Reshaping a nanobody against an SCP2 domain-containing protein

The starting design is a nanobody that sits across a set of strands and adjoining loops on an SCP2 domain-containing protein from Actinomycetota, holding on mainly through CDR2 and CDR3. All structures and binding effects here are computed, not measured in a laboratory. Residues are numbered sequentially along each chain, not by an antibody scheme.

The target sequence: MSNPDSRTAVETALKHLLEQVPALKPLKLIAAAEVHGGRDTQLVRIEMPGPKVTKELAPDARVTLDIRRDVLNDLVDADIQSWVRAWNTGRFKATGVDQYLKLIGQVVGKTAERARQHQGAKYKH

The starting nanobody: QVQLVESGGGLVQAGGSLRLSCAASGFTIENRLMAWYRQAPGKEREWVAAIAGTSDITKYADSVKGRFTISRDNAKNTVYLQMNSLKPEDTAVYYCYVLYSGEYWGQGTQVTVSA

In CDR2, the backbone at Gly53 and Thr54 hydrogen-bonds to the target's Glu34, while Ala52 and Ile57 lie against its Leu43. The binder's Leu33, Trp47 and Ala50 gather around the target's Pro59. In CDR3, Leu99 rests on the target's Ala61, Arg62, Val63 and Gly96, the backbone pairs with that glycine, and Glu103 forms a salt bridge with Arg62.

With leucine in place of Arg32 in CDR1, the binder is predicted to bind the target far more readily. The arginine only grazes the target's Thr95, and the leucine makes no lasting contact, but the binder's Ala52 now packs against the target's Leu57, and its Lys59 against Pro59. The benefit therefore looks indirect, perhaps a better seating of the neighbouring CDR2. This candidate becomes the working design.

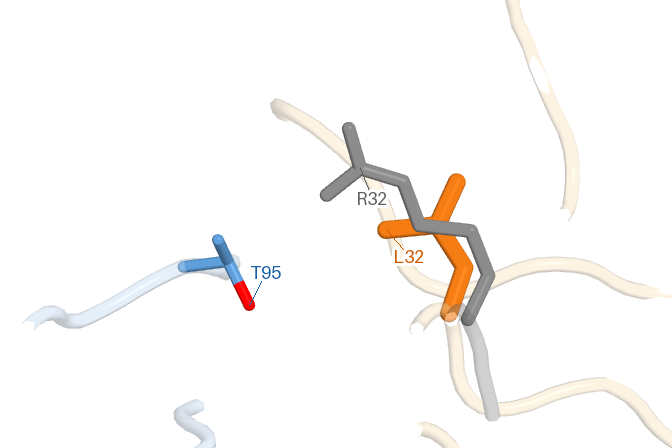
Leucine in place of Arg32 near the target's Thr95, with the old side chain gray, the new one orange and the target blue. Dashes in these pictures mark polar contacts in a single prediction; the discussion ignores those that don't recur across predictions.

If the binder is given valine in place of Ala52, isoleucine in place of Thr54 and glutamine in place of Thr58, all in CDR2, it will likely bind far worse. No reliable pose emerges. In the working design, Ala52 fits against the target's Leu43 and Leu57, Thr54 bonds to Glu34 and leans on His36, and Thr58 brushes Leu57. Valine may crowd the leucines, but the mutations cannot be judged separately, and all are dropped.

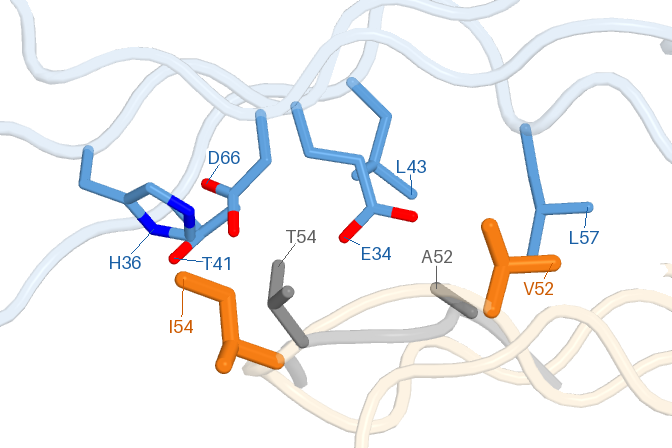
Isoleucine in place of Thr54 and valine in place of Ala52, laid onto the earlier pose, with the target's Glu34, His36, Leu43 and Leu57.

The predicted effect of arginine in place of Gly53 is strongly negative. Glycine's backbone bonds to the target's Glu34, whereas the mutant finds no convincing placement. Despite the acidic surroundings, this turn may lack room for a side chain or need glycine's flexibility. Glycine stays.

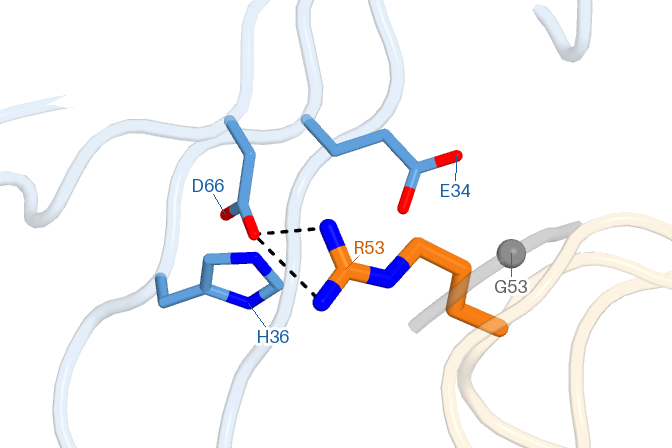
Arginine in place of Gly53, with the target's Glu34, His36 and Asp66.

When alanine in place of Met34, isoleucine in place of Thr54 and asparagine in place of Ser101 are introduced together, the modelled complex is tighter. The binder's position 34 stays off the target, and position 101 keeps its backbone pairing with the target's Asp98. Isoleucine gives up threonine's side-chain bond but retains the backbone bond to Glu34, and packs against Glu34, His36 and Asp66. The binder's Ser55 now bonds to Glu34, and its Ile57 reaches the target's Thr41. No single mutation can take the credit, though isoleucine is evidently tolerated here. All are carried forward.

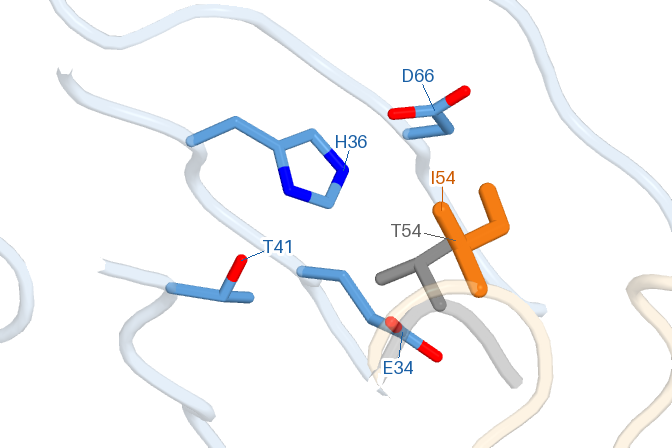
Isoleucine in place of Thr54, with the target's Glu34, His36, Thr41 and Asp66.

Carrying proline in place of Ser55, the binder is expected to bind less readily. Serine bonds to the target's Glu34 through both backbone and hydroxyl; proline has neither amide hydrogen nor hydroxyl, and merely skims Arg39, Asp40 and Thr41. The binder's Gly53 and Ile54 also lose their bonds to Glu34, and Ala52 leaves Leu43, suggesting that the whole turn shifts. Serine is retained.

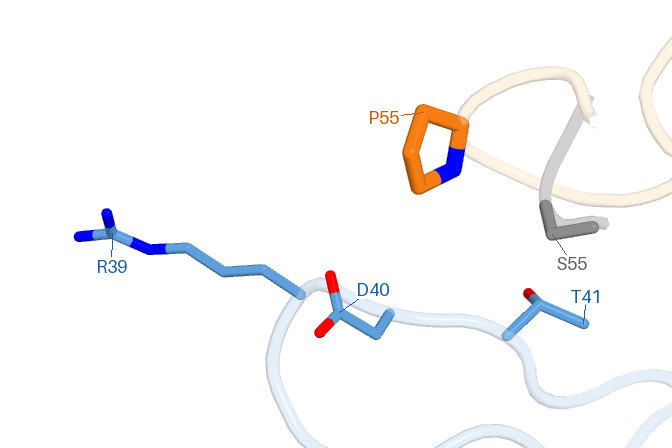
Proline in place of Ser55, with the old binder laid onto the new pose, beside the target's Arg39, Asp40 and Thr41.

Given aspartate in place of Gly53, the binder will likely bind much worse. The backbone bond survives and the side chain touches the target's Thr64, but its negative charge sits close to Glu34 and Asp66. Despite some new packing elsewhere, the binder's Ala52 and Ile57 lose contact with the target's Leu57 and Thr41, respectively. Repulsion probably contributes, but arginine also fared badly, so the shared problem seems to be losing glycine. The mutation is discarded.

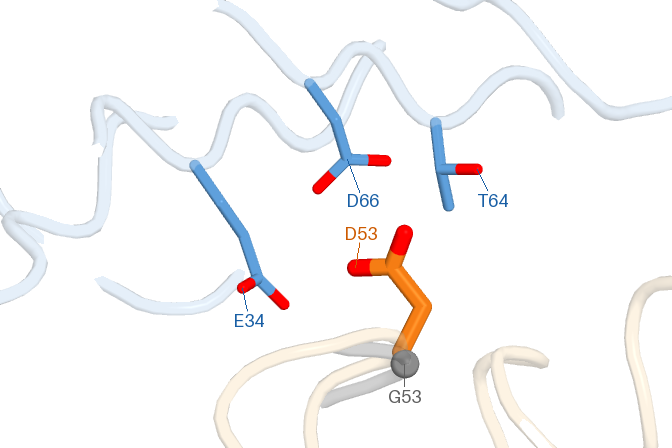
Aspartate in place of Gly53, with the target's Glu34, Thr64 and Asp66.

The computed effect of lysine in place of Ile57 in CDR2 is positive. Isoleucine simply packs against the target's Thr41 and Leu43. Lysine keeps the Leu43 contact while adding a salt bridge to Asp40 and a hydrogen bond to the Thr41 backbone. A long nonpolar stem with a charged tip appears well suited to this mixed patch, and lysine joins the working design.

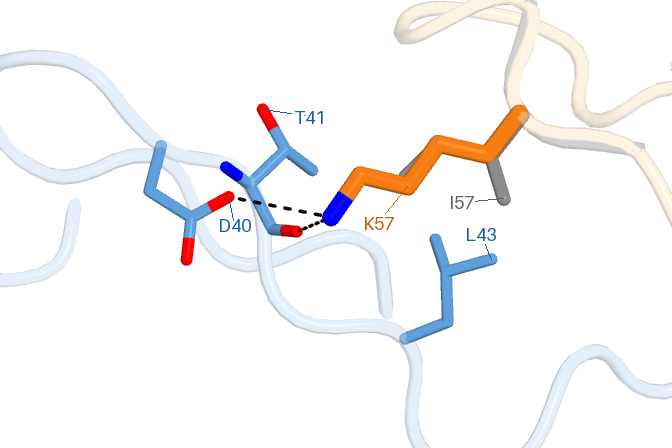
Lysine in place of Ile57, with the target's Asp40, Thr41 and Leu43.

When glycine is introduced in place of Tyr100 in CDR3, the predicted complex is about as tight as before. Tyrosine's contact is a backbone bond to the target's Gly96; glycine only grazes Gly96 and Val97. The ring seems to contribute little, though the contacts do not explain why losing the bond goes unpunished. Tyrosine remains.

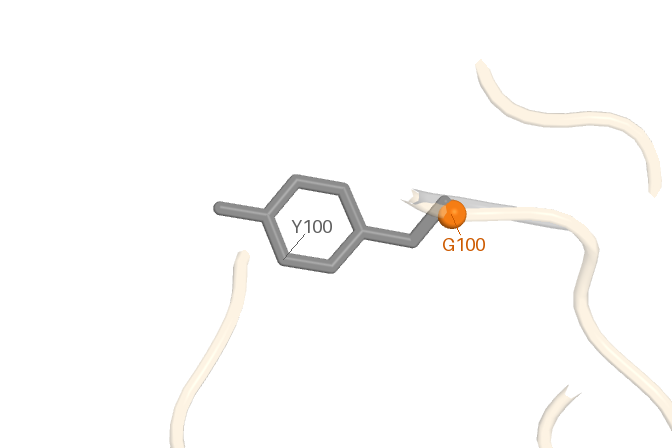
Glycine in place of Tyr100, with no target residue near enough to draw.

With glycine in place of Asn31 in CDR1, the binder is predicted to bind much as before. Neither residue makes steady contact with the target, so there is presumably little to gain or lose. The working design is unchanged.

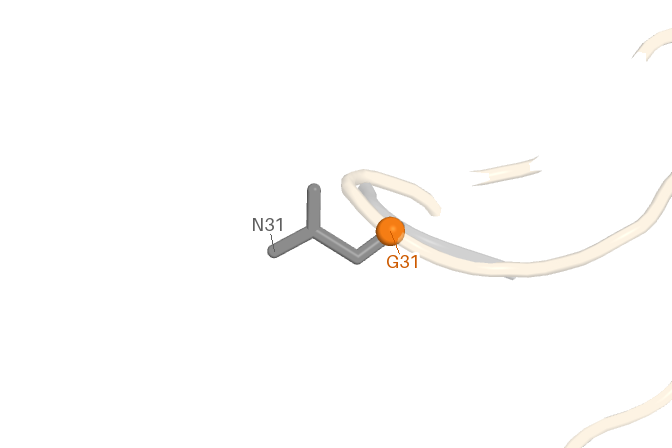
Glycine in place of Asn31, with no target residue within drawing range.

If the binder receives tyrosine in place of Ala50, serine in place of Lys57 and leucine in place of Gly102, it will likely bind far worse. Its placement becomes uncertain. Tyrosine may be too large where alanine meets the target's Pro59, serine cannot reproduce lysine's salt bridge to Asp40, and leucine adds bulk where glycine skims Gly96 and Val97. Any of these could be responsible, and none is kept.

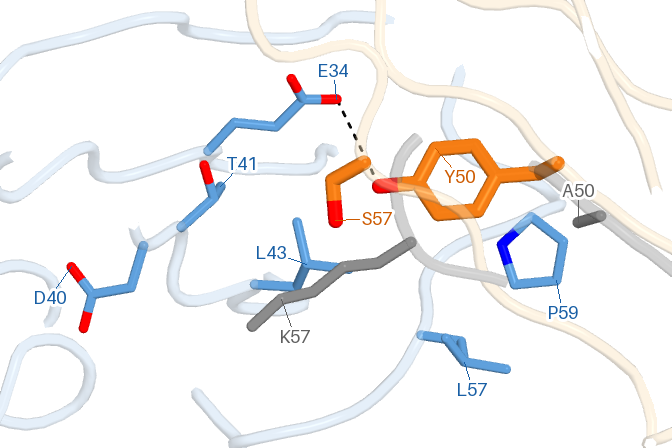
Tyrosine in place of Ala50 and serine in place of Lys57, with the target's Asp40, Thr41, Leu43 and Pro59.

The predicted effect of arginine in place of Ile54 is roughly neutral. The backbone bond to the target's Glu34 and the packing on His36 persist. Arginine gains a salt bridge to Asp66, but some of isoleucine's packing goes, as does the binder's Ser55 side-chain bond to Glu34. These changes plausibly cancel, and isoleucine stays.

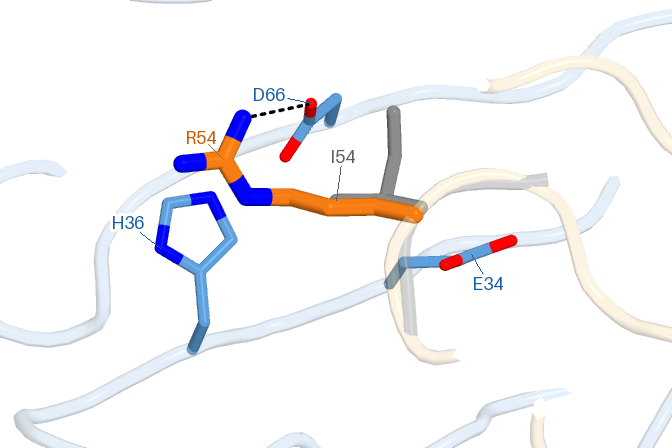
Arginine in place of Ile54, with the target's Glu34, His36 and Asp66.

When isoleucine in place of Lys59, phenylalanine in place of Tyr97 and serine in place of Gly102 are introduced, the modelled complex is far weaker. There is no dependable pose to inspect. In the working design, Lys59 forms a salt bridge with the target's Glu56, bonds to the Leu57 backbone and packs on Leu57 and Pro59, while Tyr97 and Gly102 make only glancing contacts. Losing lysine's polar interactions is the obvious suspect, but it is not tested alone. The candidate is set aside.

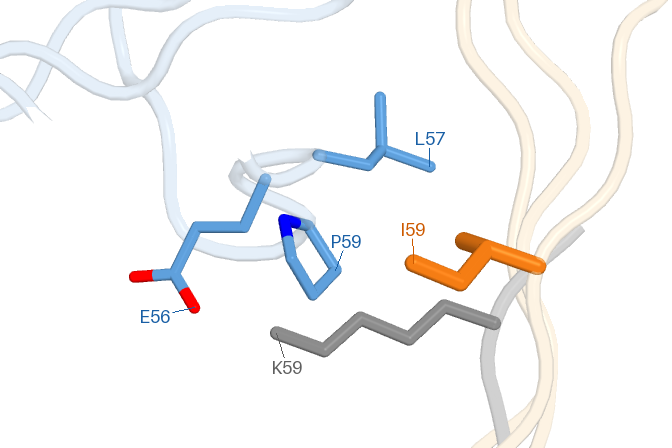
Isoleucine in place of Lys59, with the target's Glu56, Leu57 and Pro59.

Bearing glutamate in place of Gly53, the binder is expected to bind far less readily. Where glycine bonds to the target's Glu34, this mutant yields no trustworthy arrangement. That again suggests a need for glycine, probably compounded by placing an acid near Glu34 and Asp66. Glycine is kept.

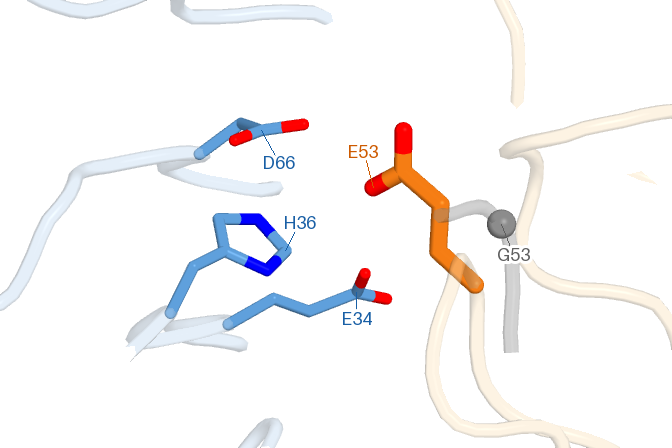
Glutamate in place of Gly53, with the target's Glu34, His36 and Asp66.

If the binder is given isoleucine in place of Leu33 in CDR1, it will likely bind much worse. Leucine lightly touches the target's Leu57, Ala58, Pro59, Ala61 and Thr64; isoleucine reaches only Ala58 and Thr64. Such faint contacts hardly explain so large a loss, although branching next to the backbone might disturb the fit. Leucine stays.

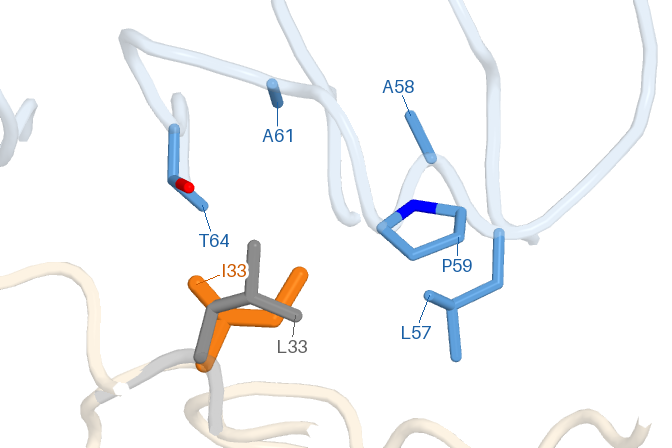
Isoleucine in place of Leu33, with the target's Leu57, Ala58, Pro59, Ala61 and Thr64.

The computed effect of aspartate in place of Leu99 in CDR3 is sharply negative. Leucine packs against the target's Arg62 and Gly96, and with aspartate no clear pose is found. The nearby arginine might seem to invite an acid, but the site probably needs nonpolar bulk, and burying a carboxylate is costly. The mutation is not adopted.

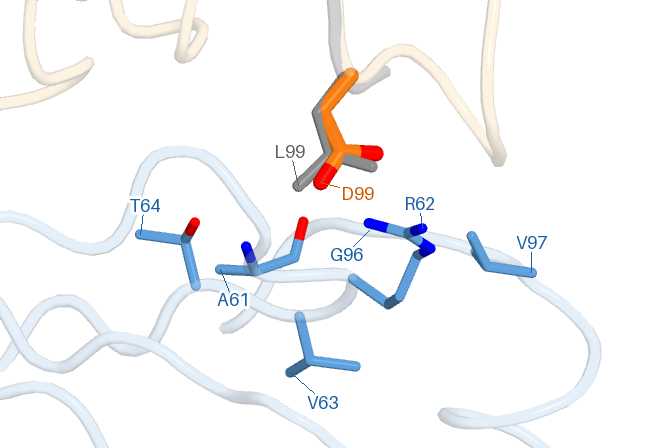
Aspartate in place of Leu99, laid onto the earlier pose, with the target's Ala61, Arg62, Val63 and Gly96.

When valine is introduced in place of the binder's Tyr97, the predicted complex is weaker. Tyrosine brushes the target's Pro59, Ala61 and Arg62, which valine no longer steadily reaches. The binder's Leu99 picks up Val63, but its Lys59 and Glu103 lose their packing on Pro59 and Arg62, respectively. The ring may brace the surrounding interface, and it is retained.

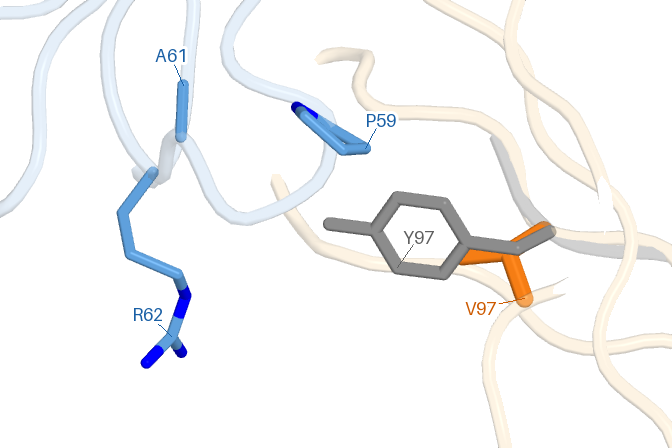
Valine in place of Tyr97, with the target's Pro59, Ala61 and Arg62.

With glutamate in place of Leu99, the binder is predicted to bind far less readily. Leucine's seat against the target's Arg62 and Gly96 again gives way to an unresolved pose. Extra length does not rescue the acid, consistent with a preference for nonpolar packing. Leucine remains.

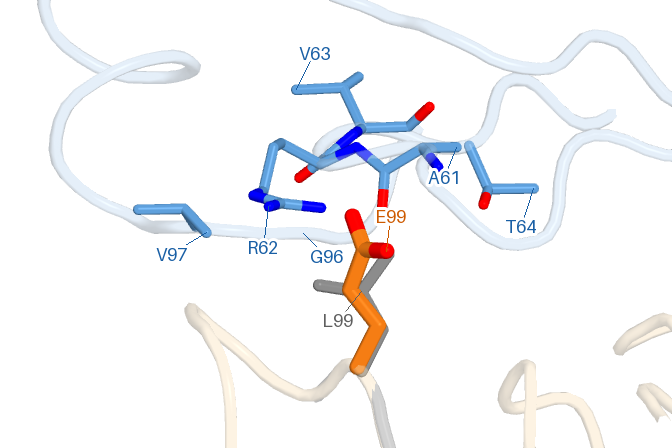
Glutamate in place of Leu99, laid onto the earlier pose, with the target's Ala61, Arg62, Val63 and Gly96.

The best design overall carries Leu32, Ala34, Ile54, Lys57 and Asn101. It has a confidently modelled interface and is predicted to bind far better than the start.

Its sequence: QVQLVESGGGLVQAGGSLRLSCAASGFTIENLLAAWYRQAPGKEREWVAAIAGISDKTKYADSVKGRFTISRDNAKNTVYLQMNSLKPEDTAVYYCYVLYNGEYWGQGTQVTVSA

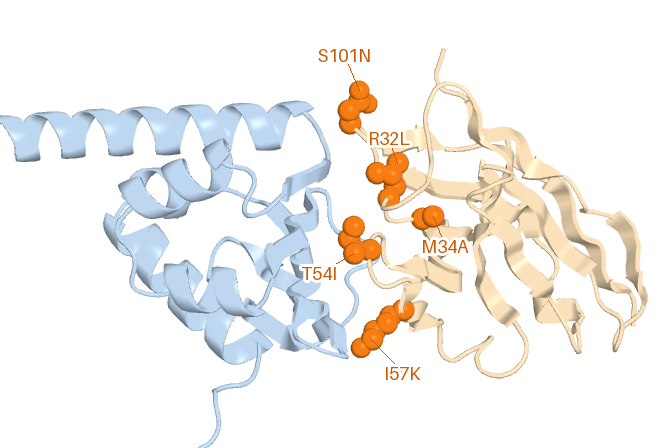
The final complex, with the target pale blue, the binder pale orange and the side chains that differ from the start as orange spheres.

The predictions favor a CDR2 turn whose backbone wraps the target's Glu34, with glycine at binder position 53, serine at 55, and isoleucine or arginine at 54. Lysines at 57 and 59 reach the target's Asp40 and Glu56 while packing along their stems. Small alanines at 50 and 52, together with Trp47, cover the target's Leu43, Leu57 and Pro59, though their size was never tested in isolation. In CDR3, the models favor nonpolar Leu99 against the target's Arg62 and Gly96, a large ring at 97, backbone pairing with Gly96 and Asp98, and Glu103 opposite Arg62. In CDR1 they favor leucine at both 32 and 33, despite little direct contact. They argue against replacing Gly53 with a residue of either charge, and against proline at 55, acids at 99, isoleucine at 33 and valine at 97.